A tryptophan, set in a helix just after a pair of acidic residues, was the landmark of this site on a dual specificity protein phosphatase family protein from Acidobacteriaceae. The binder was a helical miniprotein of 78 residues. All structures and effects described here came from computation, not from experiment.

Target: MRNIYWIQHDESPRLAIVARPRGEDWLPDEMLAVKSSGIDILVSLLEPDEAVYLGLEQEAEFAHNAGLEFVSFPIPDRATPQNMAKFCKLISDLTDAIRAGKHVGAHCQGCIGRSTVITASVMIELGWNAVDALRVIEKARGCTVPDTEAQKRWILQFTACSQS

Starting binder: QEKKLIKKYLKEYLKRKGKSKKEQEKLIKIYNKSPAVLEFEKFYNKAKKHPGMSKEEVIEDAVLVSMKFLRLELAKQQ

The two are predicted to dock like this:
Amino acid sequence: MRNIYWIQHDESPRLAIVARPRGEDWLPDEMLAVKSSGIDILVSLLEPDEAVYLGLEQEAEFAHNAGLEFVSFPIPDRATPQNMAKFCKLISDLTDAIRAGKHVGAHCQGCIGRSTVITASVMIELGWNAVDALRVIEKARGCTVPDTEAQKRWILQFTACSQS
Amino acid sequence: QEKKLIKKYLKEYLKRKGKSKKEQEKLIKIYNKSPAVLEFEKFYNKAKKHPGMSKEEVIEDAVLVSMKFLRLELAKQQ
């Protein structure tokens, strides 16, 4: 199993960037390992054609078999959310889950860009300012995040969905 | 070093598919002469530009994607 990057801002982190699971024949074992690491909800930001190409088209099925809740929210690579109403619904559901004690993980292909957009948005919804959220995510991931300047500007301008 | 990582991931894949060490060596020789290598290179060259992926992750994924084409090549020989 590839890495889980827990975003640590206290003793018991509930939000992570998940390195993209291996596809094809590895996928059942990868989903079991993600569950065993403590993740309850796994969010994929891959577009459908990316998932097929990477051998992840059955990710939802194997995630459910492993006891994960699986959410697909496709975002074009190197881009930002395209439907803000659906995005805010997702962010609200994820923050509610975290407040209820669930652990949430997100992955995309390289797990720097789109994964940061989601995790930063969850943190901002939970009350973080965007600059501090990015610093903590960067520390967890071990490299500069997000992937593009457009994604960074989007995060810096993002206002909590509950305040709109 | 890249060739060593490529061979490592080919062996891991084939071992998971139940291939003996002798079968693994035979299939790696077939792989190296097949269209699968071209698909490996195509994926590798695109994915290595992605800032979030380590060299090892890129090579492992390129092996996984390319193995579909090895399977197709072997099916033609039946």

That tryptophan, the target's W26, lay against binder residues Y13, R16 and L64. Nearby, the target offered acids (E24, D25, D29), arginines (R2, R20, R22) and a hydrophobic patch (Y53, L54).

The first candidate combined G52N and D61M. The binder's loop residue G52 had made a backbone hydrogen bond to target R141, while D61, in helix 4, formed salt bridges with R2 and R20. Predicted binding was far weaker than for the starting design, and no reliable pose emerged. Methionine cannot pair with arginines as a carboxylate does, and asparagine may have crowded the loop.

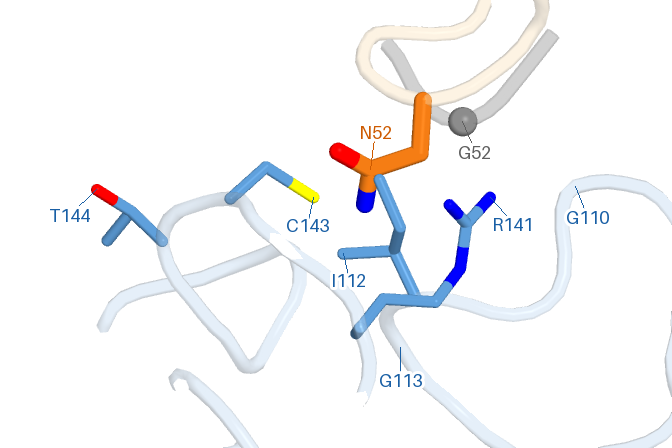
G52N overlaid on the earlier pose near target I112, R141 and C143, with the old side chain gray, the new one orange and target residues blue. Only one of the repeated predictions is pictured each time, with dashes for its possible hydrogen bonds; the text goes by what most predictions agree on, which may be fewer bonds.

Next came K17R and D61E, altering the helix 1 lysine paired with target D25 and the aspartate paired with R2 and R20. The calculation disfavored this candidate and could not place it with confidence. Both charges were preserved, so side-chain length or shape was the likely difficulty.

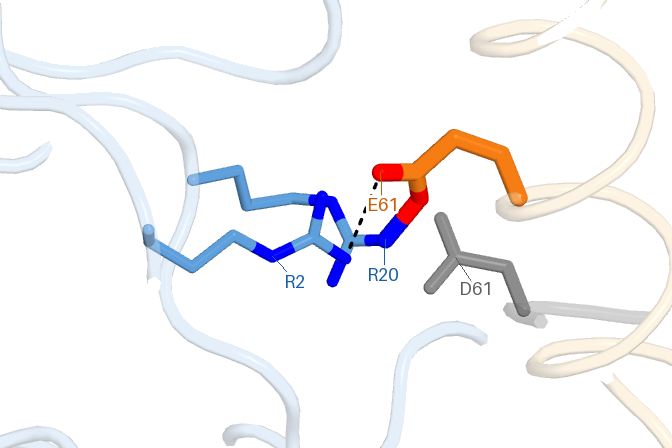
D61E with target R2 and R20.

Y13W and D61W put tryptophans in place of the tyrosine resting on target W26 and that same aspartate. This was expected to hurt badly. There was no dependable pose to inspect, but a bulky, neutral ring seemed a poor substitute for an acid facing arginines.

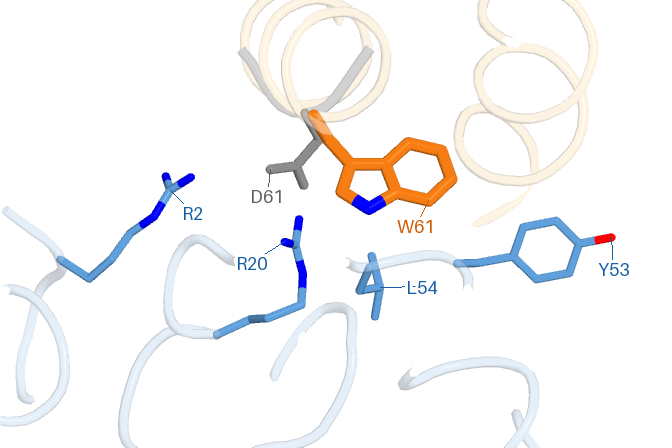
D61W with target R2, R20, Y53 and L54.

V65L and K68E both fell in helix 4, where V65 packed on target Y53 and K68 formed a salt bridge with E24. Predicted binding weakened, and the pose became uncertain. The charge reversal could have repelled E24, and leucine may have fitted less well than the smaller valine.

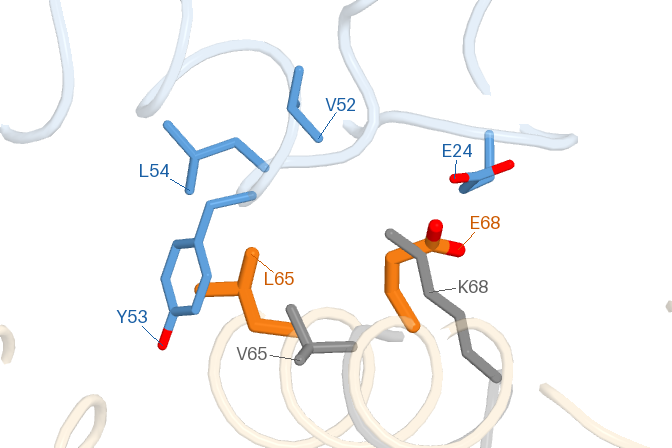
K68E and V65L with target E24, V52, Y53 and L54.

K17P and G52Y replaced the partner of target D25 and the glycine bonded to R141. The pair was strongly disfavored by the calculation, which found no convincing arrangement. Proline removes the charge and tends to disrupt a helix, while tyrosine demands much more room than glycine, so either could have been responsible.

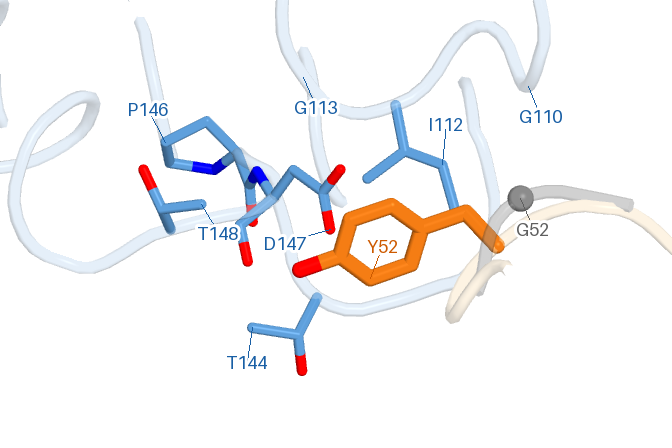
G52Y overlaid on the earlier pose near target G110, I112, T144 and P146.

E73I and Q77R changed positions toward the end of helix 4, neither of which had any persistent contact with the target. Predicted binding was far stronger, and this candidate became the running best. The new side chains also stayed off the target. Elsewhere, binder Y13 gained a hydrogen bond to E24, K17 a salt bridge to E24, and E39 a hydrogen bond to Y53, while L64 left R22. The effect was presumably indirect, perhaps through how the helices settled, but the contacts did not reveal the cause.

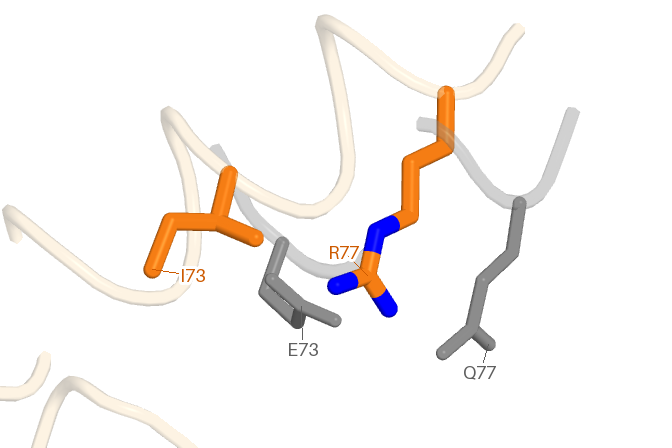
E73I and Q77R, with the old binder overlaid on the new pose and no target residue close enough to draw.

On that background, E12G and E39D altered a helix 1 glutamate that grazed target W26 and the helix 3 glutamate bonded to Y53. They were expected to hurt severely, and no trustworthy pose remained. Aspartate may have been too short to reach the tyrosine hydroxyl, and glycine may have loosened helix 1.

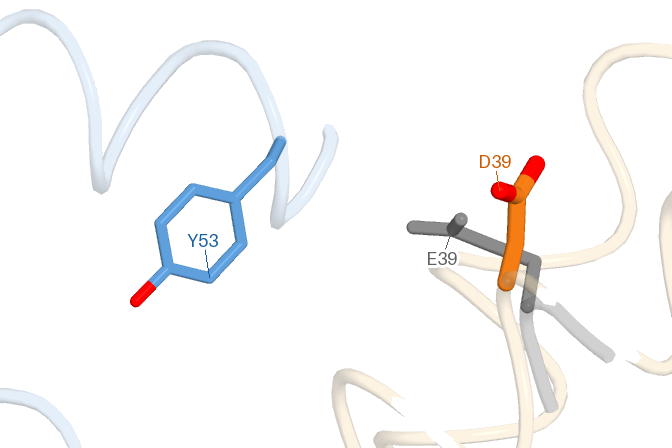
E39D with target Y53.

E12L revisited the position at the edge of target W26, together with F43Y, whose phenylalanine in helix 3 packed on Y53 and L54. The calculation favored the pair, and both were carried forward. L12 still only brushed W26, Y43 kept the ring's packing, and binder Y13 lost its packing on W26. Leucine suits a helix, and tyrosine adds a hydroxyl without giving up the ring, though neither could be credited alone.

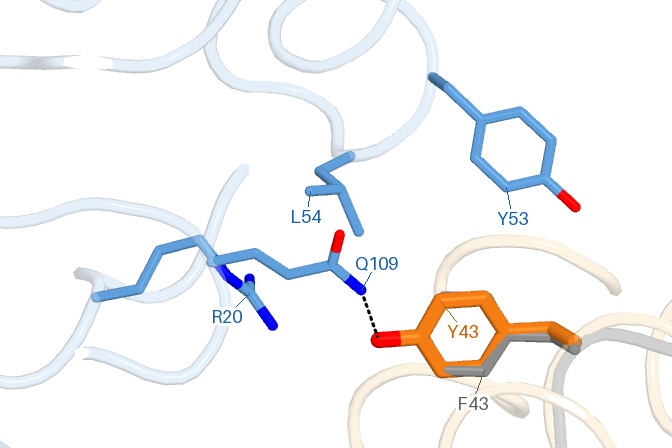
F43Y with target R20, Y53, L54 and Q109.

The following candidate carried E57T and L64M. The binder's E57 had rested against target R2, and L64 now lay on G23 and E24. Predicted binding was weaker than for the running best. T57 scarcely reached R2, M64 shifted onto E24 and L54, and Y13 returned to W26. Losing an acid beside an arginine was a plausible cost, as was the move away from G23.

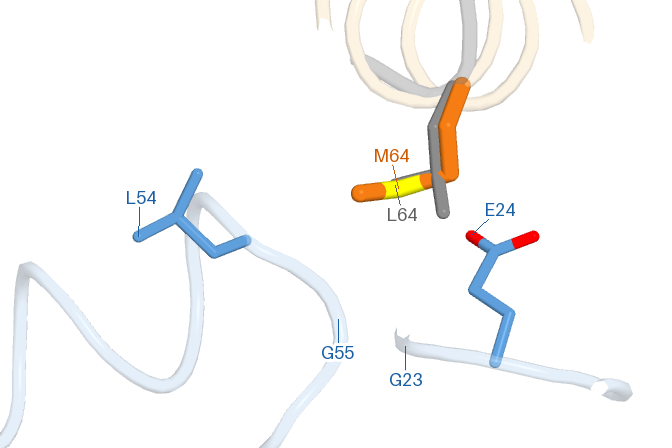
L64M with target G23, E24, L54 and G55.

P51Y and V65I enlarged the loop proline that sat on target I112 and the valine on Y53. The calculation disfavored them by a wide margin. Y51 instead met target D77 and Q109, hydrogen bonding to D77, and I65 touched both Y53 and L54. Binder H50 traded its packing on G110 for a backbone hydrogen bond to R78, while Y13 exchanged E24 for W26 and Y43 lost L54. The loop seemed to have been displaced, and its new contacts apparently did not compensate.

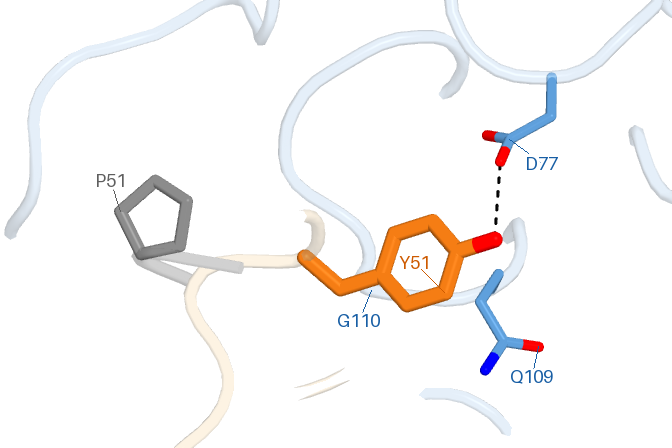
P51Y near target D77, Q109 and G110, with the old binder overlaid on the new pose.

K17R was then paired with A47Y. The lysine had bridged target E24 and D25, whereas the helix 3 alanine had no lasting contact. This combination was expected to help, and it became the running best. R17 kept only the salt bridge to D25, Y47 packed on Q109, and target L54 was now met by V65 instead of Y43. The tyrosine plausibly covered surface that alanine could not reach. Arginine's acceptability here also suggested that D61E had been the earlier liability, although the background differed.

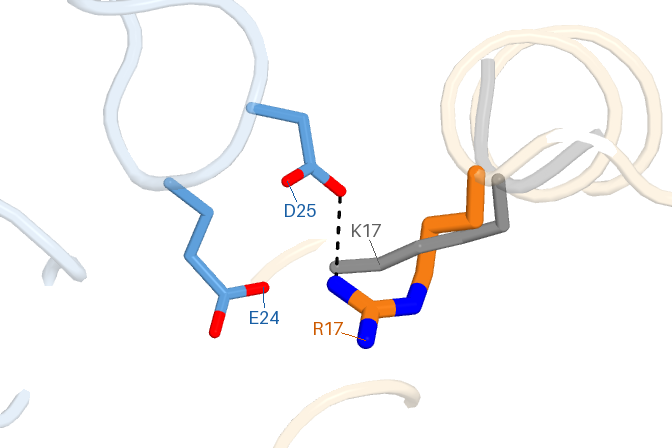
K17R with target E24 and D25.

R17Y and E57D replaced the arginine paired with target D25 and the binder glutamate lying against R2. Predicted binding was essentially unchanged, so neither was kept. Y17 made only glancing contact with D25, but D57 formed a salt bridge with R2 and binder R71 picked up D25. Additional packing appeared from E39 on Y53 and L64 on E24. Gains and losses may simply have cancelled.

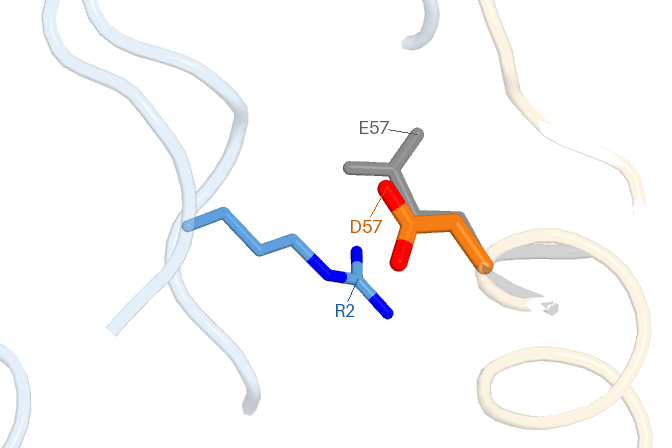
E57D with target R2.

Y47E and K68Q changed the ring on target Q109 and a lysine that now packed on E24, hydrogen bonded to the V52 backbone and paired with the target's E57. Predicted binding became much weaker. E47 hydrogen bonded to Q109, and Q68 stayed on E24 and bonded to the G55 backbone, but the salt bridge was gone. Binder R16, E57 and E60 also lost packing on D25, R2 and R22, respectively. Hydrogen bonds seemed inadequate substitutes for aromatic packing and a positive charge.

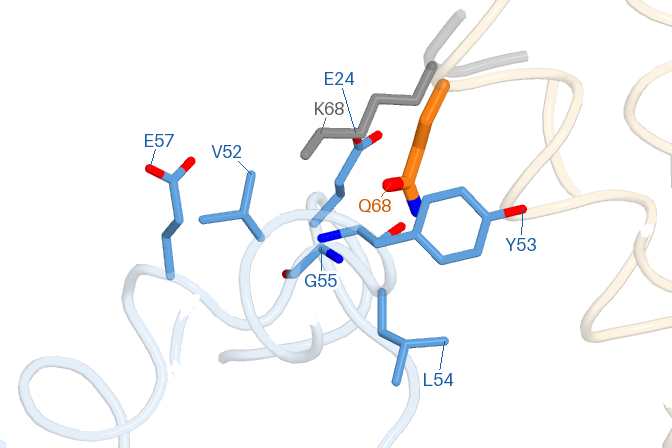
K68Q with target E24, V52, G55 and E57.

L12Y and G52D altered the leucine skimming target W26 and the glycine bonded to R141. They were heavily disfavored by the calculation, with no credible pose. Aspartate might have seemed a natural partner for R141, but the existing bond used the binder's backbone. As with asparagine and tyrosine, the loop may have lacked room for a side chain or needed glycine's flexibility.

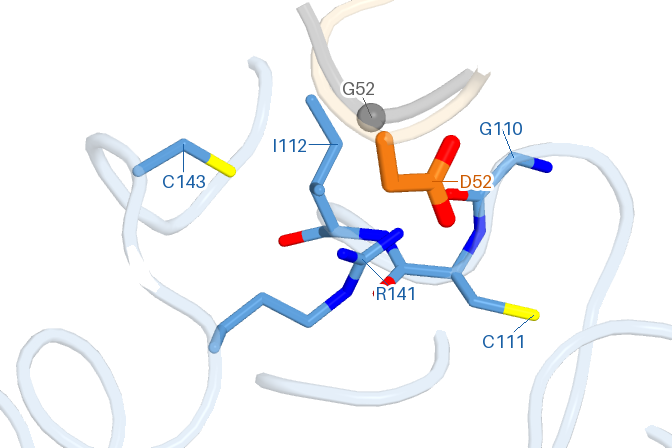
G52D overlaid on the earlier pose near target G110, I112, R141 and C143.

Y47E and V65I were also tried together, replacing the tyrosine on target Q109 and the valine on Y53 and L54. This was expected to hurt. E47 hardly touched Q109, and I65 kept the same partners as valine. Binder Y43 lost a hydrogen bond to R20, although E57 gained a backbone bond to R2 and L64 packed on E24. Loss of the ring at 47 was a likely contributor, and the larger residue at 65 brought no evident benefit.

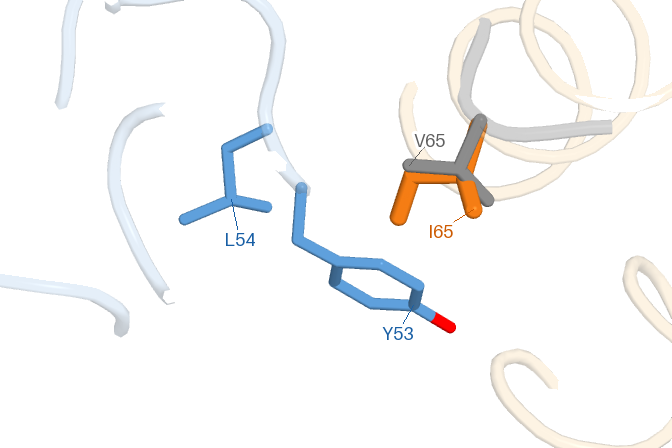
V65I with target Y53 and L54.

The best design overall therefore carried E12L, K17R, F43Y, A47Y, E73I and Q77R. Its modelled interface was confident, and its predicted binding was far stronger than at the start.

Final binder: QEKKLIKKYLKLYLKRRGKSKKEQEKLIKIYNKSPAVLEFEKYYNKYKKHPGMSKEEVIEDAVLVSMKFLRLILAKRQ

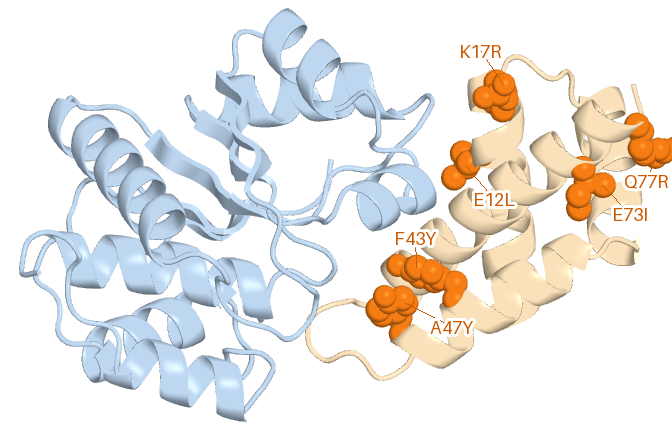
The final complex, with the target pale blue, the binder pale orange and side chains that differ from the start shown as orange spheres.

Taken together, the predictions favored a binder that matched the target's charges. Acids at binder positions 60 and 61 faced R2, R20 and R22, with aspartate preferred at 61. Basic residues at 16, 17, 68 and 71 faced the target's acids, with R16 also covering W26 and position 17 appearing more forgiving than 68. Around target Y53 and L54, the favored arrangement was a compact valine at 65, a glutamate at 39 and a tyrosine at 43, whose side chain could also hydrogen bond to R20 and Q109. Another tyrosine at 47 packed on Q109, while proline at 51 and glycine at 52 held the loop against I112 and R141. Away from the interface, the calculation favored I73 with R77.

The changes to avoid were any tested substitute for G52 or D61, loss of the positive charge at 68, a shorter acid at 39, an acid at 47, and extra bulk at 51 or 65. Because replacements always came in pairs, each of these preferences remained an inference.